# Substitutions in a minibinder against 5-hydroxyisourate hydrolase

A tyrosine in the target's C-terminal loop marks this site, where short loops meet a stretch of strand. The target is 5-hydroxyisourate hydrolase from Bdellovibrionota, and the binder is a helical protein of 85 residues. All structures and binding outcomes here were predicted by computer, not measured.

Target sequence: MISTHILDTSCGQPAANVSVHLEKRVDGDWKTLAKELTNTDGRIAFDCPYEAGAYRLLFAVEDYFKTKKVESFFLITPVVFNITDTKRKYHVPLLVNPYGYSTYRGS

Starting binder: HHHHHHISEEQLREVKRRAQKKIDEVEDLYEEKKGHLSGHERRRIRRTFREVKRQLRKANPDNHLDIMNYIYVELVKIEDFLESQ

Here is the predicted structure of the unmutated complex.
């Protein structure tokens, strides 16, 4: 299972209703596996089977900040990562403010 | 680097209140979980709490975005680690 959690660090609140695409690289191209919105806690758990390979999460942060009527710099923030062990869970959170973001692999 | 997002003193107080609340929540989780940690892990986490609190005191209307980003990144890392224990 791949999951994420979005926290808006400018206000310390989870970022709800953010569009996130999960994609897998296949033959040099990106294939969409899922498109979901974060819940009220700013979370998504992607319930799809996955193989080893390159994946990315695309966070639609521009739309989020536009809804808050806040000027921001990034349009979409991609996070590209590799999965080799298909028997474990992967948590890839996003901490975002209008002009910066951070990510890491969660425990 | 010029990320000046000036906020009012009232807005700053709210931002700091929310950050303090998150600190308290993660400290409570630490107290619940610390029995499962090594002495080294406990010292590292306590040091991080002290630094996070020091940074919170430095927050002002001009620098709050950078300070809050640092604070929340460190707190979420600690929280994730503790929840894995």

At the start, the binder's third helix lay across the site, with Tyr72 against the target's Leu7, Thr9 and Gly12. Farther along, Val76, Lys77 and Asp80 met that loop tyrosine, the target's Tyr104. Each candidate was made from the current lead and compared with it.

1. V15L/M68E/V76I/K77Y ranked far lower, with no reliable pose. Binder Val15 and Met68 had only grazed the target's Ser10 and Thr9, while Val76 and Lys77 had rested on its Tyr104. Added bulk or the new charge could have been responsible.

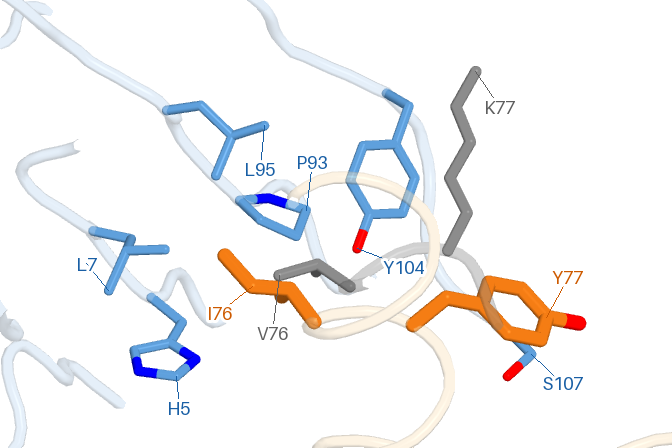
V76I and K77Y near target Leu95 and Tyr104, with old side chains gray, new ones orange and target residues blue. These views use one predicted model apiece and draw its polar contacts as dashes; the text counts only contacts that most of the models share.

2. H5N/N69E/Y72L/K77F also ranked far lower. It replaced the loop histidine that hydrogen-bonded to target Tyr99, removed the ring at binder position 72 and put an acid where Asn69 had brushed target Thr9. No dependable complex emerged to separate these effects.

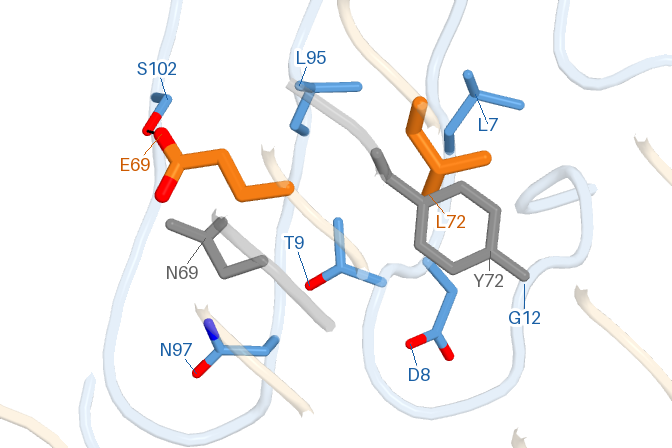
Y72L and N69E near target Leu7, Thr9, Asn97 and Ser102.

3. With R18E/M68L/Y72W/D80G, the ranking was much worse and the placement uncertain. Binder Arg18 had hydrogen-bonded to the backbone of target Cys11, and Asp80 to target Tyr104. Neither replacement could be expected to keep those bonds, and tryptophan may also have been too large.

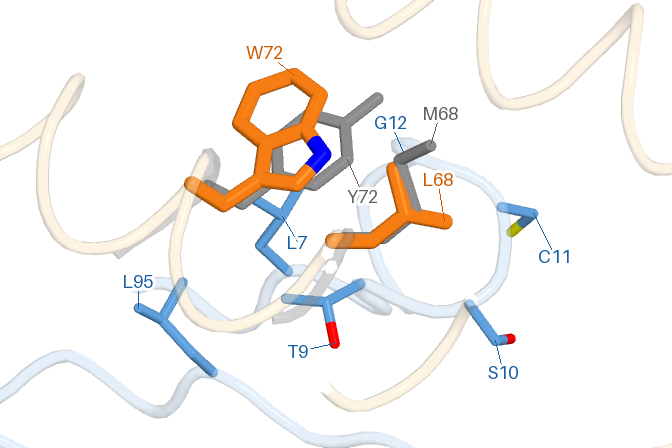
Y72W and M68L near target Leu7, Thr9 and Gly12.

4. H5P ranked about the same, and the starting design remained the lead. Proline still leaned against target Tyr99 but lacked the histidine's hydrogen bond, suggesting that this bond contributed little.

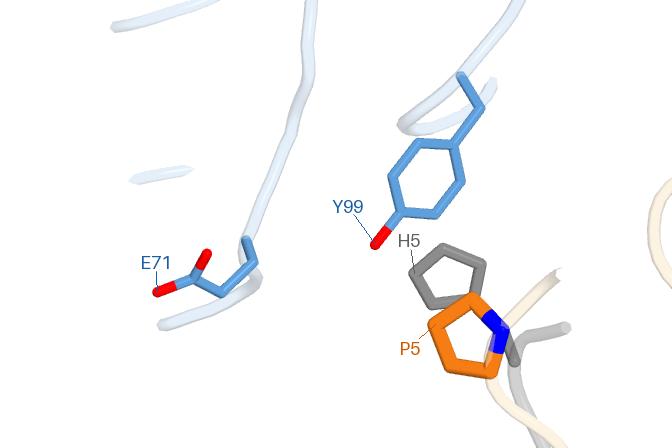
H5P near target Glu71 and Tyr99.

5. Y72E alone ranked far worse, leaving no credible pose. The binder's tyrosine had covered target Leu7, Thr9 and Gly12. A glycine leaves its backbone open to a flat ring, and a carboxylate probably fitted that surface poorly while being costly to strip of water.

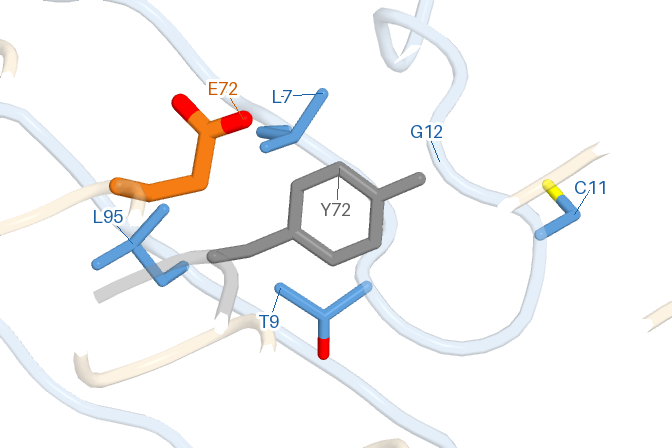
Y72E near target Leu7, Thr9 and Gly12.

6. V15A/L65Q/Y72D/S84T ranked much lower and could not be placed reliably. Another acid at position 72 was a plausible cause. However, binder Leu65, which had lain against target Ser10, also became polar, and two marginal contact positions changed with it.

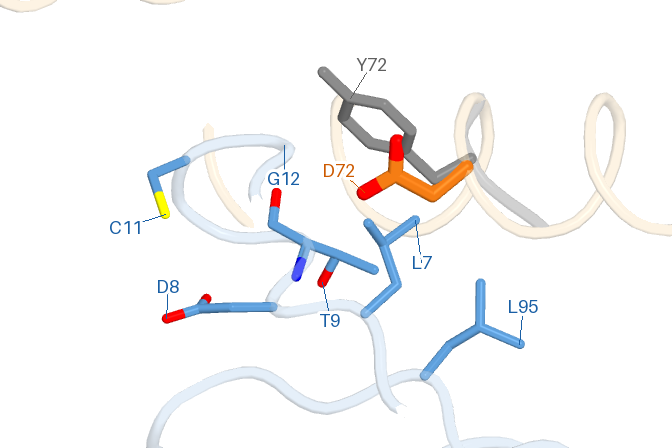
Y72D, laid onto the earlier design's pose, near target Leu7, Thr9 and Gly12.

7. On its own, M68E ranked lower, again without a trustworthy pose. Binder Met68 had scarcely reached target Thr9, so that contact does not explain the result. A charge may have been unwelcome so near the interface.

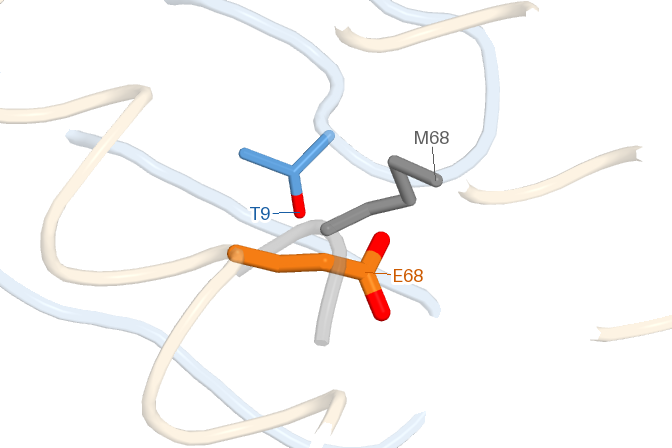
M68E beside target Thr9.

8. R18Q/Y72H/D80N/F81M came out far lower in rank, with no settled binding mode. Histidine kept a ring at binder position 72, though a smaller and more polar one. The hydrogen-bonding Arg18 and Asp80 changed too, as did Phe81 at the fringe near target Ser107, so no single cause stood out.

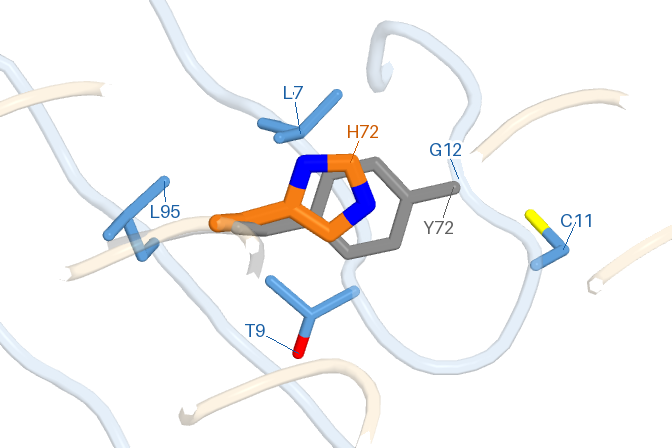
Y72H near target Leu7, Thr9 and Gly12.

9. N69Q ranked far higher and became the current lead. Asparagine had hardly reached the target's Thr9, Asn97 and Ser102. Glutamine hydrogen-bonded to each of them and to the backbone of target Leu95, and it also packed against Thr9. One extra methylene apparently brought the amide, which both donates and accepts hydrogen bonds, within reach of these polar groups. Nearby, binder Leu65 gained a backbone bond to target Asn97 and contact with Pro98.

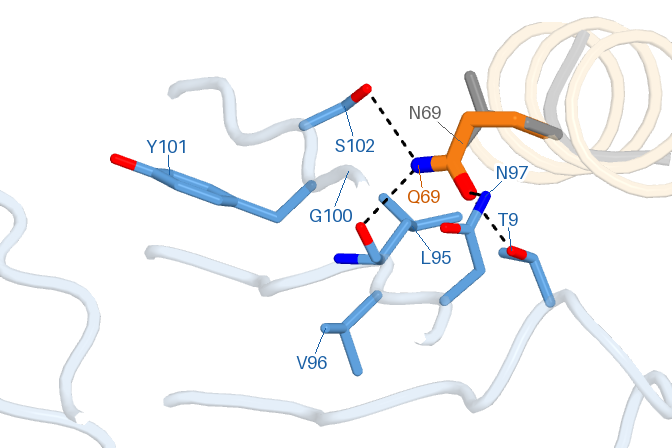
N69Q among target Thr9, Leu95, Asn97 and Ser102.

10. R18F/Q69L/K77N/F81T ranked far worse than that lead and gave no convincing pose. Leucine could not reproduce the hydrogen bonds of binder Gln69, which makes it a likely culprit. The side chains that had met target Cys11 and Tyr104 were replaced as well.

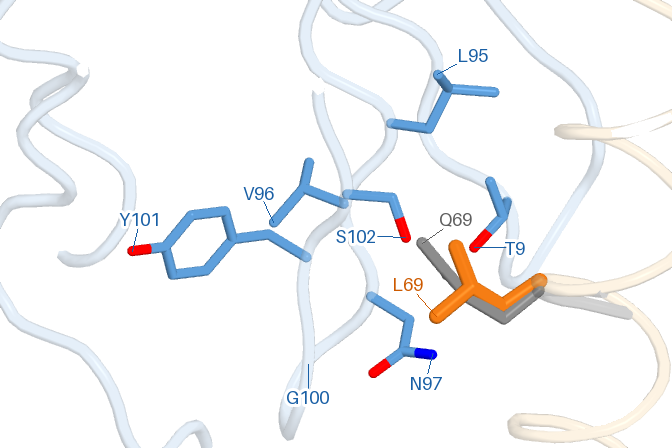
Q69L, laid onto the earlier design's pose, near target Thr9, Asn97 and Ser102.

11. For L65M/D80S/F81N, the ranking was far lower. Binder Met65 stayed against target Asn97, Pro98 and Tyr99, but lost the contact with Ser10 and the backbone bond to Asn97. Ser80 bonded to target Ser107 instead of Tyr104, Lys77 came away from Tyr104, and Asn81 found no lasting partner. Both ends of the helix seem to have loosened.

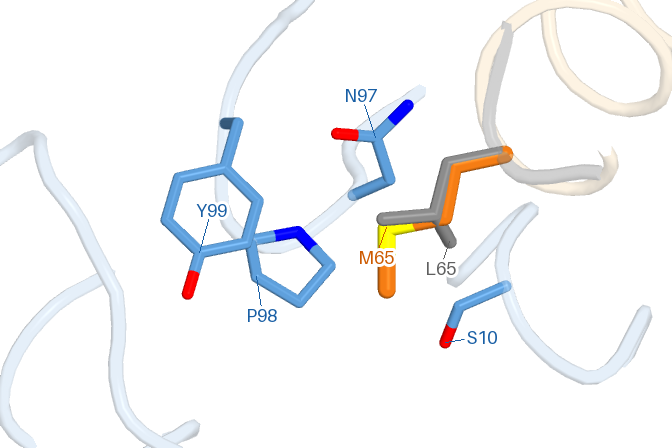
L65M near target Ser10, Asn97, Pro98 and Tyr99.

12. M68F/Y72F/V76Y ranked higher, and all three substitutions were carried forward. Binder Phe68 only grazed target Thr9, while Phe72 kept the old tyrosine's contacts, suggesting that the hydroxyl was dispensable. Val76 had touched target Leu95 and Tyr104. The larger Tyr76 spread across the target's His5, Leu7 and Leu95, and its backbone hydrogen-bonded to Tyr104. Binder Val15 and Arg18 gained packing against target Cys11 and Gly12, respectively, although Leu65 left Pro98. Fuller coverage of the strands may explain the gain, but no substitution was tested alone.

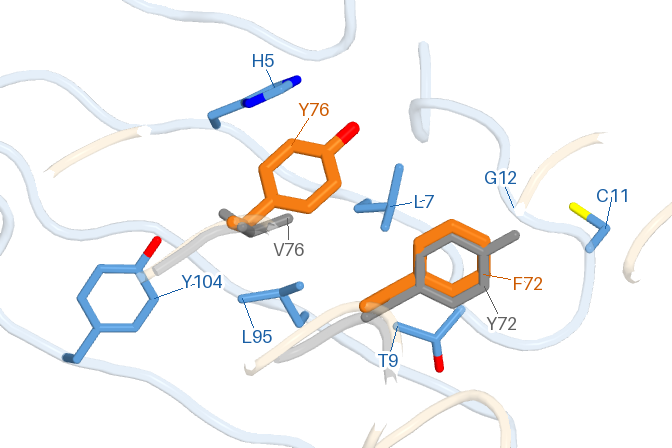
Y72F and V76Y near target His5, Leu7, Gly12, Leu95 and Tyr104.

13. D80R ranked worse. In the current lead, Asp80 sat only loosely by target His91, Tyr104, Gly106 and Ser107. Arginine packed against His91 and Gly106 and bonded to the latter's backbone. These added contacts do not account for the decline, though the reversed charge or the cost of ordering a long side chain might.

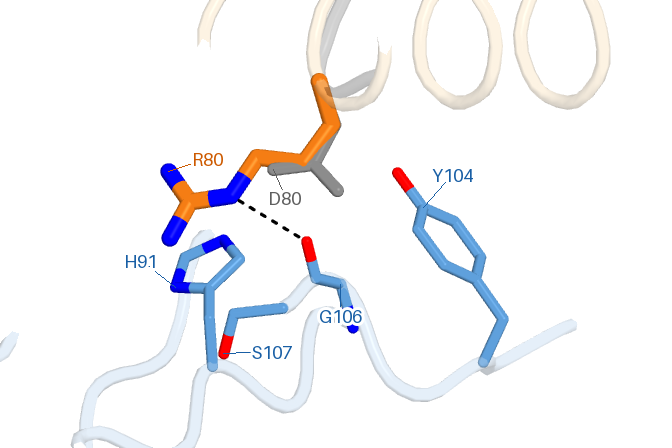
D80R near target His91, Tyr104 and Gly106.

14. Q69M also ranked lower. Methionine fitted against target Thr9, Leu95, Val96, Asn97 and Tyr101, but made none of glutamine's hydrogen bonds. The binder's His5 gained contact with target Pro98, while its Tyr76 lost Leu95. Filling this polar pocket was apparently no substitute for satisfying its donors and acceptors.

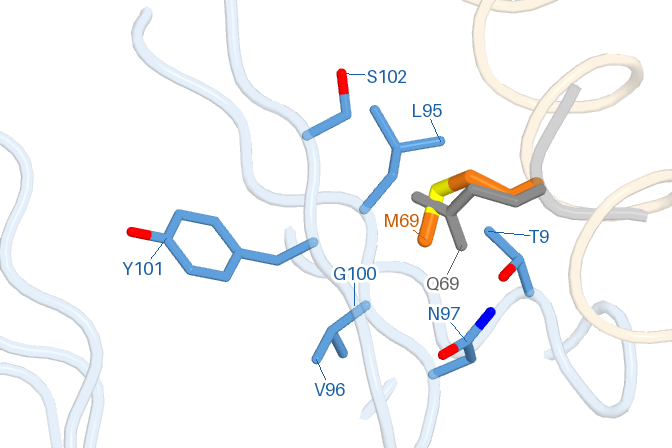
Q69M among target Thr9, Leu95, Val96, Asn97 and Tyr101.

15. H5F/V73L/E79G/S84D ranked better and became the current lead. In the binder's loop, Phe5 lay against target Ser10, Val70 and Pro98, whereas histidine had rested on Tyr99. At position 73, valine's contact with target Leu95 gave way to leucine's with Ser102 and Tyr104. Position 79 still had no steady contact, and Asp84 merely brushed the target's tail. The new nonpolar packing is a plausible explanation, although the four substitutions cannot be credited separately.

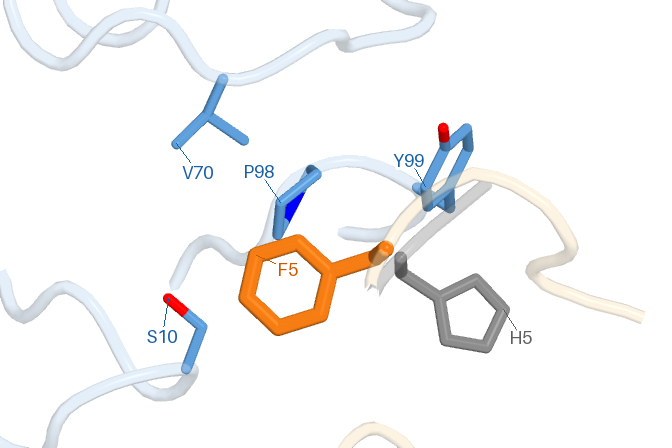
H5F near target Ser10, Val70, Pro98 and Tyr99.

16. Q69R/F72Y/Y76M ranked worse. Binder Arg69 lay along target Gly100, Tyr101 and Ser102, and of glutamine's hydrogen-bond partners it kept only Ser102. Tyr72 and Met76 preserved their predecessors' contacts, and Leu73 and Asp84 gained packing on target Leu95 and Ser107, respectively. The lost polar network was therefore the likeliest cause.

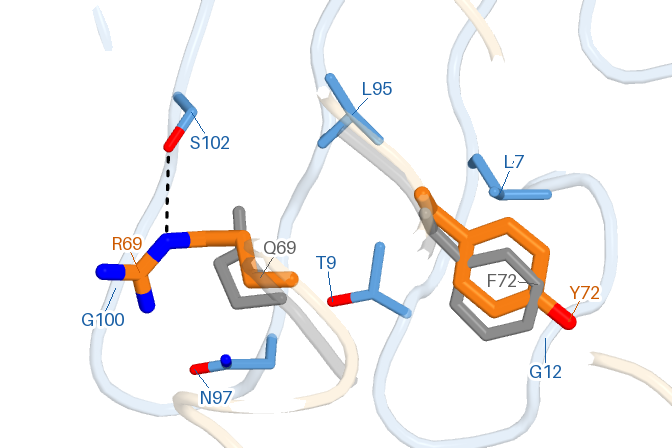
Q69R and F72Y near target Leu7, Thr9, Gly100 and Ser102.

17. V15Y ranked lower. Tyrosine kept valine's contact with target Cys11 and added Ser10, while binder Leu65 picked up target Tyr99. The contacts offer no clear reason for the drop, though a large ring may have crowded this loop.

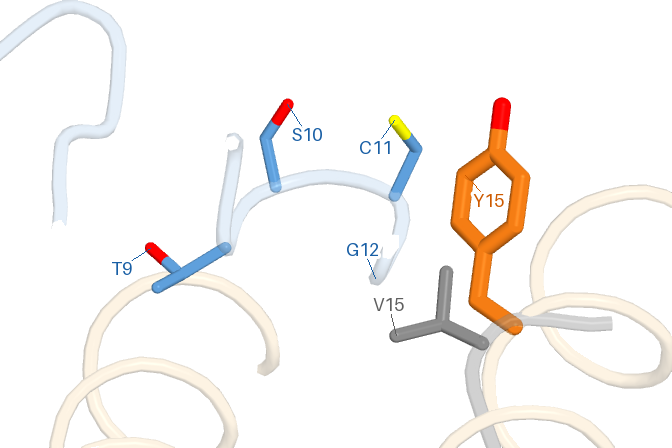
V15Y near target Ser10 and Cys11.

The best design overall was candidate 15, carrying H5F/M68F/N69Q/Y72F/V73L/V76Y/E79G/S84D. It ranked far higher than the start, and its interface was predicted with confidence.

Final binder: HHHHFHISEEQLREVKRRAQKKIDEVEDLYEEKKGHLSGHERRRIRRTFREVKRQLRKANPDNHLDIFQYIFLELYKIGDFLEDQ

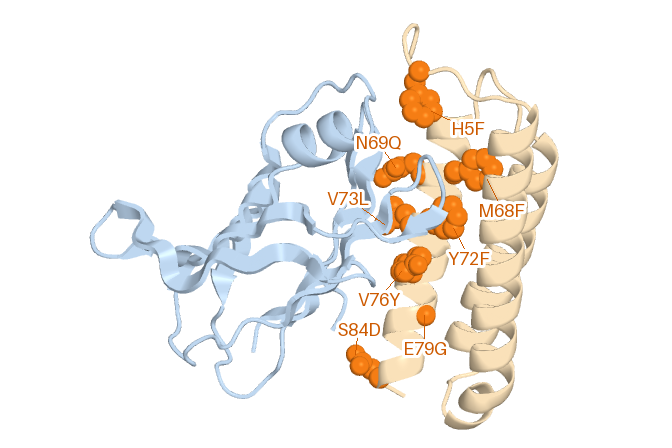
The final complex, with the target pale blue, the binder pale orange and side chains that differ from the start as orange spheres.

The predictions favor a third helix with glutamine at position 69, bonding to target Thr9, Asn97, Ser102 and the Leu95 backbone. Beside it, they favor phenylalanine or tyrosine at 72, over target Leu7, Thr9 and Gly12. Leu65 holds one end of the helix against target Ser10 and Asn97, while Leu73, Lys77 and Asp80 gather around target Tyr104. Outside this helix, Val15 and Arg18 meet the target's Cys11 loop. Tyr76 across the target's strands and Phe5 by its Pro98 also appear suitable, though each was favored only as part of a group, as was Leu73.

The predictions argue against acids at binder positions 68 and 72, arginine at 80, tyrosine at 15, and replacing the amide at 69 with a nonpolar or charged group. Extra contacts alone did not ensure a higher rank.